# Minibinder substitutions against a Catenibacterium RusA endodeoxyribonuclease

The target is a RusA family crossover junction endodeoxyribonuclease from Catenibacterium.

Target sequence: MQFFIKMIPPTITAQEHRIGKYGVYKSPEQKQAYVKLRDAIAPYAPSVPIDHACQLIVKWCFPLNKSHKVDGEYKYTKPDTDNLNKMLKDILEELGFYTNDSRVASEVIEKFWSAVPGIYISLEEL

Starting minibinder sequence: QRRRMTAEELARRFLELLDRLEAARRAGDTARAEAIDQQLNQVIVRFMSQRSPPSEVAQELLREVAENLKRVEAQ

Predicted structure:
């Protein structure tokens, strides 16, 4: 399956932690970013979760600006791709795209400046 | 069938659809506007799935896409 979420990609990721008596808490901003992204992805959730090896390809498309005017130029500044994808993979599991994120045997993460801001997601069984 | 659309062709298609989206919204045709928005999404998915090589023409069109998209979404 493939789809594109039209939005400004989040710049707040899992790096912001709160440590409490009973474990690690997410900040209100992290929770808001998670909920916003989850709600945007929810319409694409399949009726049957993947329970086999799968490949996840994610392209984080940040809006062009005065300093970065070329579509497809790789973004090599924060946020980090692993932090971005950790939040996304948790959402995909919660929404039932796969039974567990351990099913992701192949993962491709790209981050670049784009004429069309958003998030491209491809999830295919292997 | 093996012919992939170029970045230029996809950018021109996207610009055409943006113009049609604006026209549908001005006419109050919400069903047509939703259908056009779905077509825009399909063009975006195809563009992102195909890693387009850069070209001078494609980049000018893509900058125009970025500008027009900001205008359309500000409505």
């Amino acid at each position: 399956m493939q789809f594109f979420i039209k939005m400004i990609p989040p710049t707040i990721t899992a790096q912001e932690h709160r440590i409490g008596k009973y474990g690690v808490y997410k900040s209100p901003e992290q929770k808001q970013a998670y909920v916003k992204l989850r709600d945007a992805i929810a319409p694409y959730a399949p009726s049957v979760p993947i329970d086999h090896a799968c490949q996840l390809i994610v392209k984080w498309c940040f809006p062009l600006n005065k300093s970065h005017k070329v579509d497809g130029e790789y973004k090599y500044t924060k946020p980090d791709t692993d932090n971005l994808n950790k939040m996304l993979k948790d959402i995909l599991e919660e929404l039932g795209f796969y039974t567990n994120d351990s099913r992701v045997a192949s993962e491709v993460i790209e981050k670049f400046w784009s004429a069309v801001p958003g998030i491209y997601i491809s999830l295919e069984e292997l | 069938q093996r012919r992939r659309m170029t970045a230029e062709e996809l950018a021109r298609r996207f610009l055409e659809l943006l113009d049609r989206l604006e026209a549908a919204r001005r006419a109050g045709d919400t069903a047509r506007a939703e259908a056009i928005d779905q077509q825009l999404n399909q063009v975006i998915v195809r563009f992102m799935s195909q890693r387009s090589p850069p070209s001078e023409v494609a980049q000018e069109l893509l900058r125009e896409v970025a500008e027009n998209l900001k205008r359309v979404e500000a409505q």

All structures and outcomes here are model predictions, and none has been checked by experiment.

Mutant 1. For binding to the target, the binder substitutions D37M, S49N, A66I and L69M are together predicted to be very harmful. In the starting design, D37 and S49 on helix 2 respectively form a salt bridge with target K6 and touch target Y120. On helix 3, A66 and L69 rest against target A115 and V116. The mutant cannot be placed reliably on the target, and no single substitution can be blamed. The starting design remains the template, the best design so far and the basis of the next mutant.

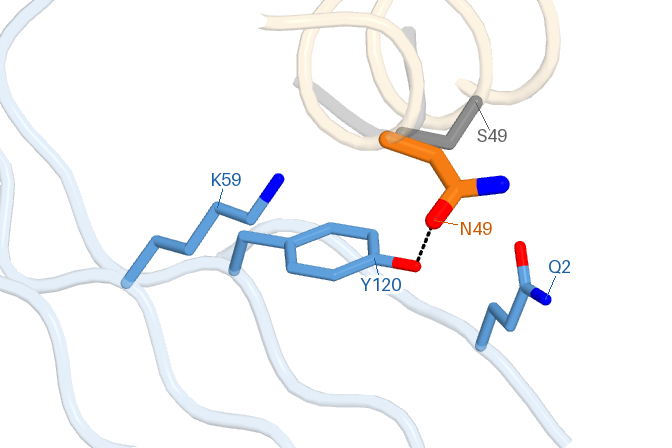
S49N near target Q2, K59 and Y120, with the old side chain gray, the new one orange and target residues blue. The close-ups each come from a single predicted structure, whose polar contacts are dashed; a bond that most other predictions lack is treated as absent in the text.

Mutant 2. M48F is predicted to be affinity-lowering. Binder M48, on helix 2, lies against target strand residues F4, C61, F112 and Y120, and its backbone hydrogen-bonds to target K59. Phenylalanine keeps all these contacts, so they do not explain the loss. Flexible methionine may fit this largely aromatic patch better than a rigid ring. M48 stays.

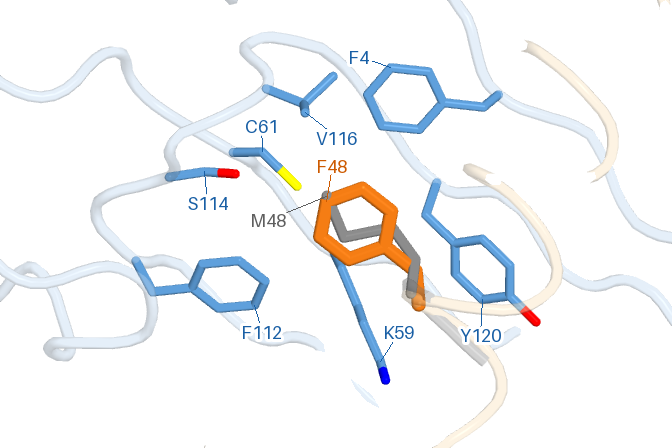
M48F among target residues including F4, C61, F112 and Y120.

Mutant 3. Against the template, the A66Y variant ties on predicted affinity. On binder helix 3, tyrosine retains alanine's contact with target A115 and also reaches target L64, packing against it and hydrogen-bonding to its backbone. The added contacts bring no clear benefit, and the template keeps alanine.

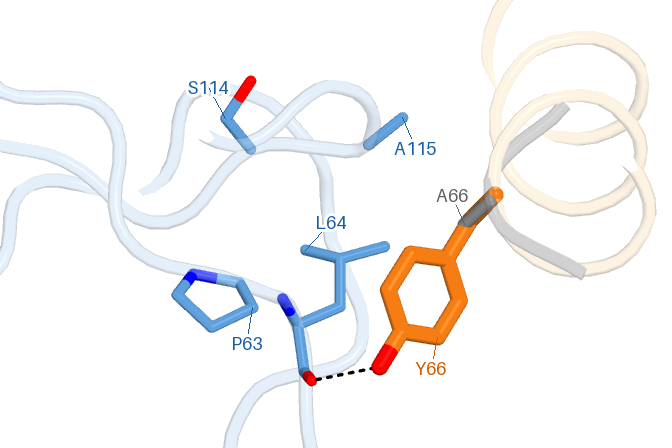
A66Y beside target P63, L64, S114 and A115.

Mutant 4. Computed affinity after R20E is essentially unchanged. Neither arginine nor glutamate at this position on binder helix 1 makes a lasting contact with the target, which probably explains why the charge reversal is tolerated. It is not carried forward.

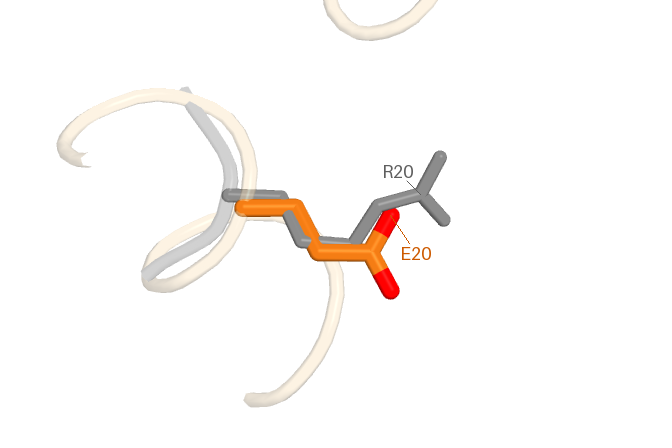
R20E, with no target residue near enough to show.

Mutant 5. After Q59R and V65W, the binder is expected to hold the target far more loosely than the template does. On binder helix 3, Q59 lies against target D71 and hydrogen-bonds to its backbone, while V65 only grazes target V116. Arginine might seem a natural partner for the aspartate, but the mutant has no dependable binding pose. A lost hydrogen bond or the bulk of tryptophan could be responsible. Both substitutions are dropped.

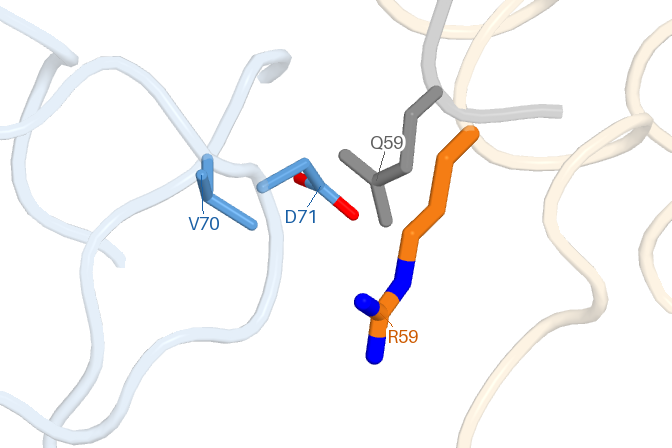
Q59R next to target V70 and D71.

Mutant 6. For binding, N41L with L69K is modelled as strongly detrimental. Binder N41, on helix 2, hydrogen-bonds to the backbone of target F4, which a leucine side chain cannot do. Lysine at binder position 69 brings a charge to the spot where leucine meets nonpolar target V116. Either change could hurt, but the mutant's placement is too uncertain to show new contacts. The template stands.

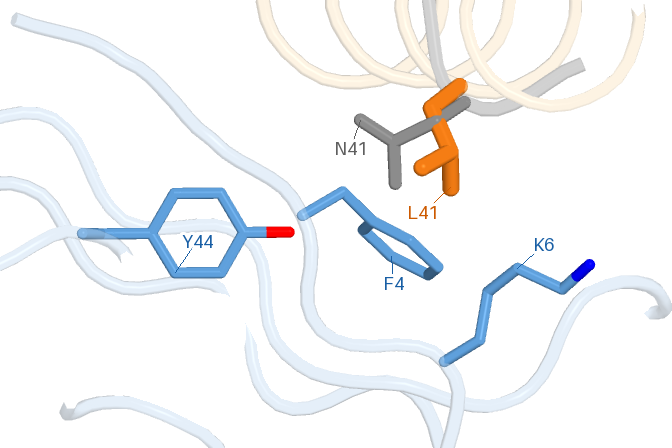
N41L with target F4, K6 and Y44.

Mutant 7. The variant carrying P54K and L69Y is predicted to be affinity-enhancing. On binder helix 3, tyrosine keeps leucine's contact with target V116 and extends to P117. In a binder loop, K54 just brushes target G72, whereas proline has no stable contact. Binder V65 also takes over from L62 against target A115. A ring covering more of this nonpolar target loop is a plausible reason for the gain, although the substitutions are not tested separately. Both enter the template.

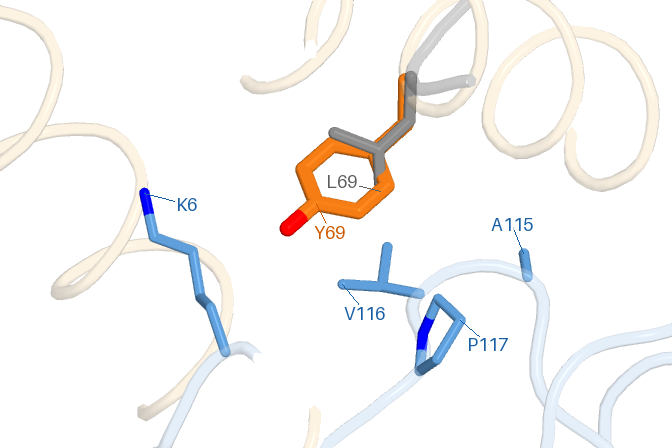
L69Y with target K6, A115, V116 and P117.

Mutant 8. Against the new template, L62F comes out level on computed affinity. Either side chain on binder helix 3 lies against target D71. Binder K54 gains a salt bridge to that aspartate, but binder R51 loses its own and Q59 loses its hydrogen bond there. Binder V45 also parts from target F4. These changes may roughly cancel, and L62 is retained.

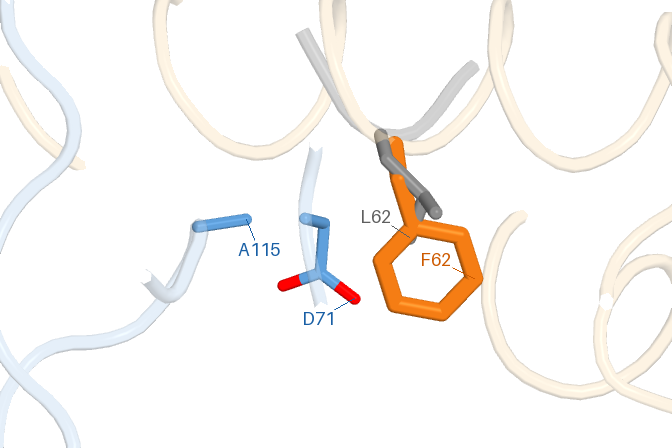
L62F beside target D71 and A115.

Mutant 9. Predicted affinity after D37Y is sharply reduced. The salt bridge from binder helix 2 to target K6 disappears, and tyrosine finds no lasting partner. Binder N41 loses its hydrogen bond to target F4, and binder F14 and I44 come away from target V116. New contacts by binder M48, S49 and R51 do not compensate. This single substitution suggests that the charge pair helps position helix 2. D37 stays.

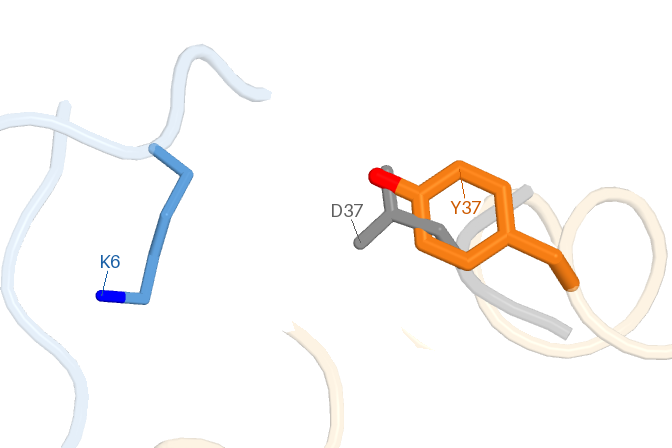
D37Y with target K6.

Mutant 10. After P53E and A66N, the modelled binder holds on about as tightly as the template. In the binder loop, glutamate gives up proline's contact with target Y74. On helix 3, asparagine still touches target A115, adds a hydrogen bond to its backbone and reaches target L64. Binder L62 replaces V65 against target A115, and binder R51 loses its salt bridge to target D71. Gains may offset losses, or all may be minor. Neither substitution is kept.

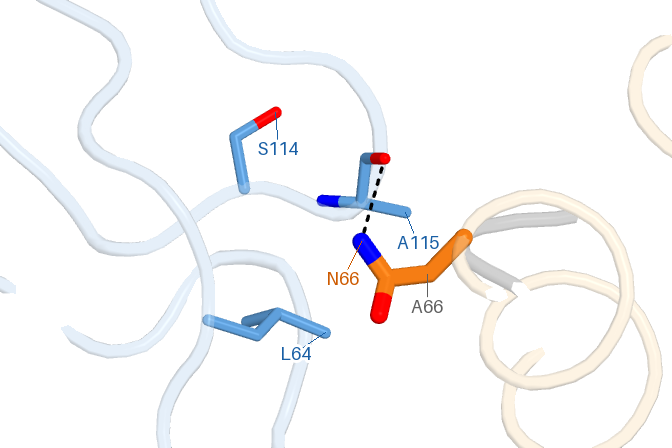
A66N near target L64, S114 and A115.

Mutant 11. For binding, F47Y is predicted to be beneficial. Phenylalanine on binder helix 2 hardly reaches target D71, whereas tyrosine hydrogen-bonds to it. Its added hydroxyl is a good donor for a carboxylate and is the likely source of the gain. Nearby, binder K54 forms a salt bridge with target D71 in place of R51, binder L62 regains target A115, and binder R63 hydrogen-bonds to the backbone of target K69. Binder F14 loosens from target V116. Y47 joins the template.

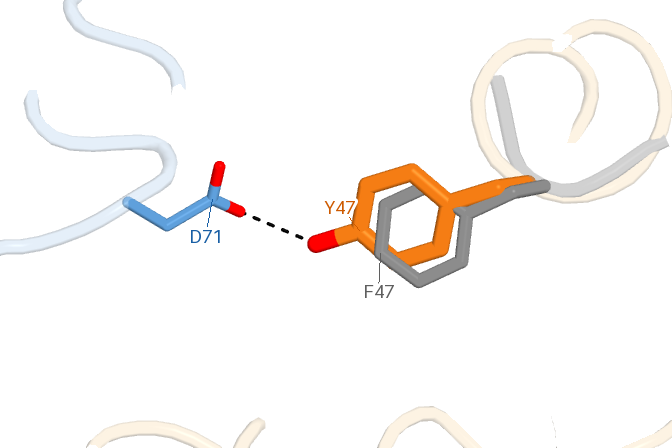
F47Y next to target D71.

Mutant 12. The Q59F and A66S variant is computed to be affinity-lowering. On binder helix 3, phenylalanine touches target K69 and V70 but gives up glutamine's packing and backbone hydrogen bond at target D71. Serine preserves the contact with target A115. The contacts just gained by binder K54, L62 and R63 vanish, although binder F14 returns to target V116. Loss of the glutamine seems the likelier cause, but serine cannot be cleared. Neither is adopted.

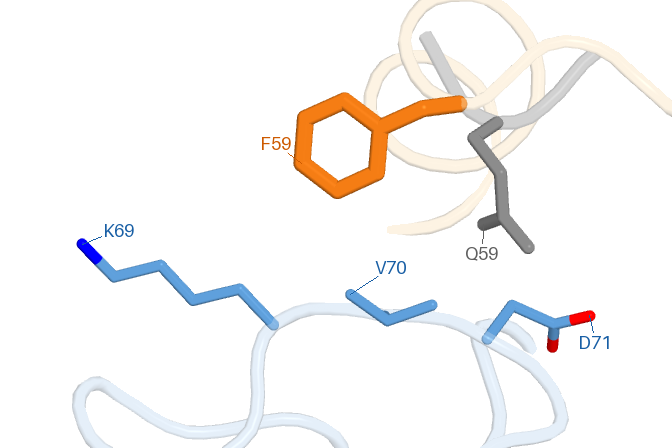
Q59F with target K69, V70 and D71.

Mutant 13. Compared with the template, R26N ties on modelled affinity. This position on binder helix 1 has no persistent target contact before or after, so its positive charge appears dispensable for binding. The template keeps R26.

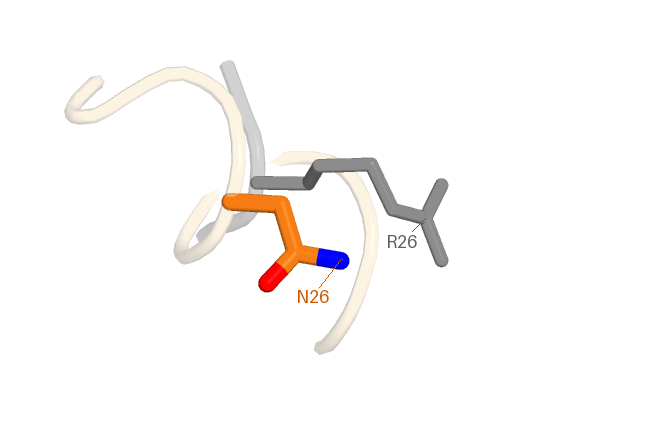
R26N, with no target residue within drawing range.

Mutant 14. Expected affinity after N68D is about the same. Although it sits on binder helix 3 next to Y69, neither the amide nor the acid engages the target steadily, which is consistent with the added charge having little effect. The template is unchanged.

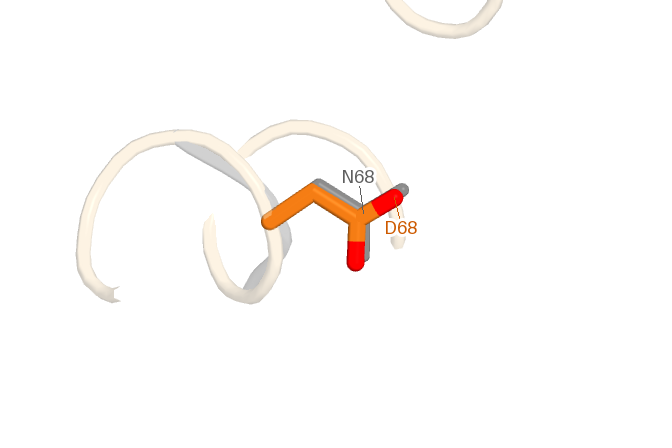
N68D, with no target residue close enough to appear.

Mutant 15. After A35R, Q39E, R51N and Y69N, the binder is predicted to grip the target much more loosely than the template does. Binder positions 35 and 39 on helix 2 make no stable contact in either form. In the binder loop, R51 has a salt bridge to target E110 and a hydrogen bond to the backbone of target G72; asparagine offers only a bond from its own backbone to target K59. At binder position 69, asparagine loses the ring's packing against target V116 and P117. Binder R63 also releases target K69. The changes at 51 and 69 are the likeliest causes, though their shares are unknown. All four are discarded.

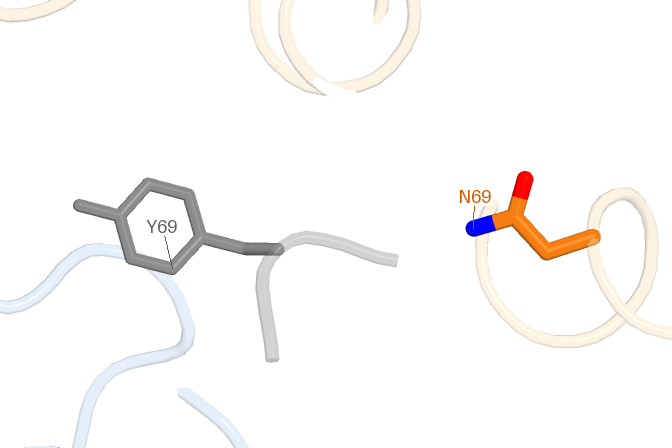
Y69N, with the old binder overlaid on the new pose and no target residue near enough to draw.

Mutant 16. For binding, K54P with Y69L is computed to be harmful. This pair undoes mutant 7 while keeping Y47. Proline cannot form the salt bridge to target D71, and leucine touches target V116 without reaching P117. Binder E73 also loses its salt bridge to target K6, while binder F14 and R51 gain some packing. The result again supports K54 and Y69 as a pair, and both stay in the template.

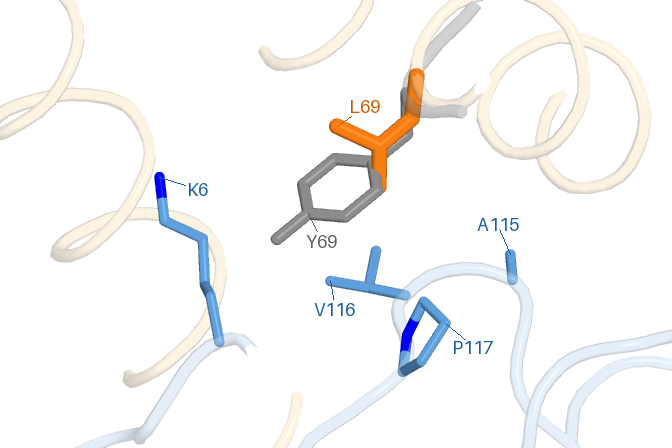
Y69L with target K6, A115, V116 and P117.

Mutant 17. The variant with M48E and R63E is modelled as affinity-lowering. Binder E48 keeps its backbone hydrogen bond to target K59 and its contact with Y120, but loses target F4, C61 and F112. A carboxylate probably suits this hydrophobic patch poorly. On binder helix 3, E63 loses arginine's bond to the backbone of target K69. The bonds from binder Y47 and K54 to target D71 also break. Either substitution could contribute, and neither is kept.

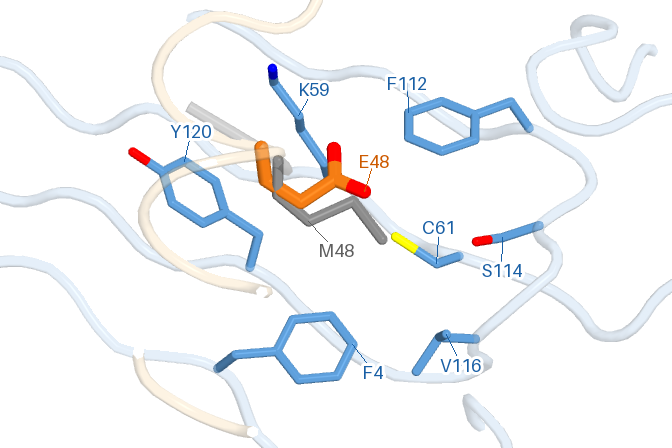
M48E among target residues including F4, K59, C61, F112 and Y120.

Mutant 18. Against the template, the variant with T6S, F14M, N68D and E73M wins on predicted affinity. On binder helix 3, M73 replaces a salt bridge to target K6 with packing against that lysine. Binder Y69 now also touches target K6 and hydrogen-bonds to the backbone of target P117. On binder helix 1, M14 only grazes target V116, as F14 does. Binder positions 6, in a loop, and 68 remain without steady contacts, and N68D alone makes little difference in mutant 14. Closer packing around the lysine's hydrocarbon stem may explain the gain, but no single substitution can be credited. All four are kept.

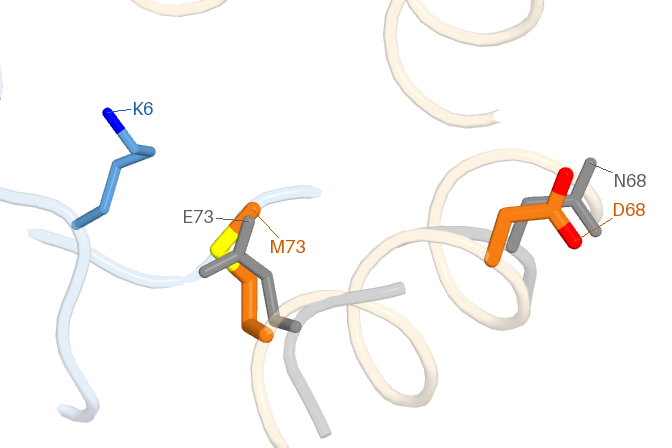
E73M and N68D, with target K6.

Mutant 18 is the best design overall. It carries T6S, F14M, F47Y, P54K, N68D, L69Y and E73M, has a confidently modelled interface, and is predicted to bind far better than the starting design.

Final sequence: QRRRMSAEELARRMLELLDRLEAARRAGDTARAEAIDQQLNQVIVRYMSQRSPKSEVAQELLREVAEDYKRVMAQ

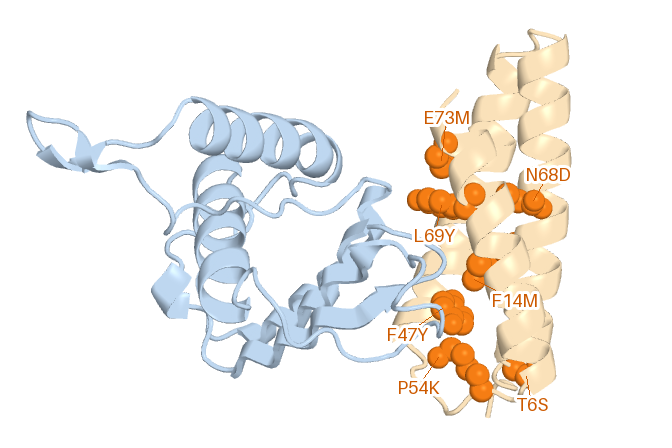
The final complex, with the target pale blue, the binder pale orange and side chains that differ from the start as orange spheres.

The predictions favor an interface carried by binder helices 2 and 3 and the loop between them. On helix 2, they favor an acid at 37 for target K6, a flexible hydrophobic methionine at 48 for target F4, C61, F112 and Y120, and a tyrosine at 47 to hydrogen-bond with target D71. Single substitutions support each of these. The best design also retains binder N41, bonded to the backbone of target F4, and nonpolar I44 and V45 beside it.

Evidence for the loop and helix 3 comes mostly from combined substitutions. Facing target residues 69 to 72, the predictions favor basic side chains at binder positions 51, 54 and 63 and glutamine at 59. They also favor binder Y69 against target V116 and P117, with M73 joining it at target K6. Extra contacts from binder position 66, a ring at 62 and single charge changes away from the interface bring no clear gain.

The predictions argue against trading the acid at binder position 37 for a bulky neutral residue, or the methionine at 48 for phenylalanine. Less directly, they disfavor a charge at 48, lysine or asparagine at 69, and replacement of the hydrogen-bonding side chains at 41, 51 and 59.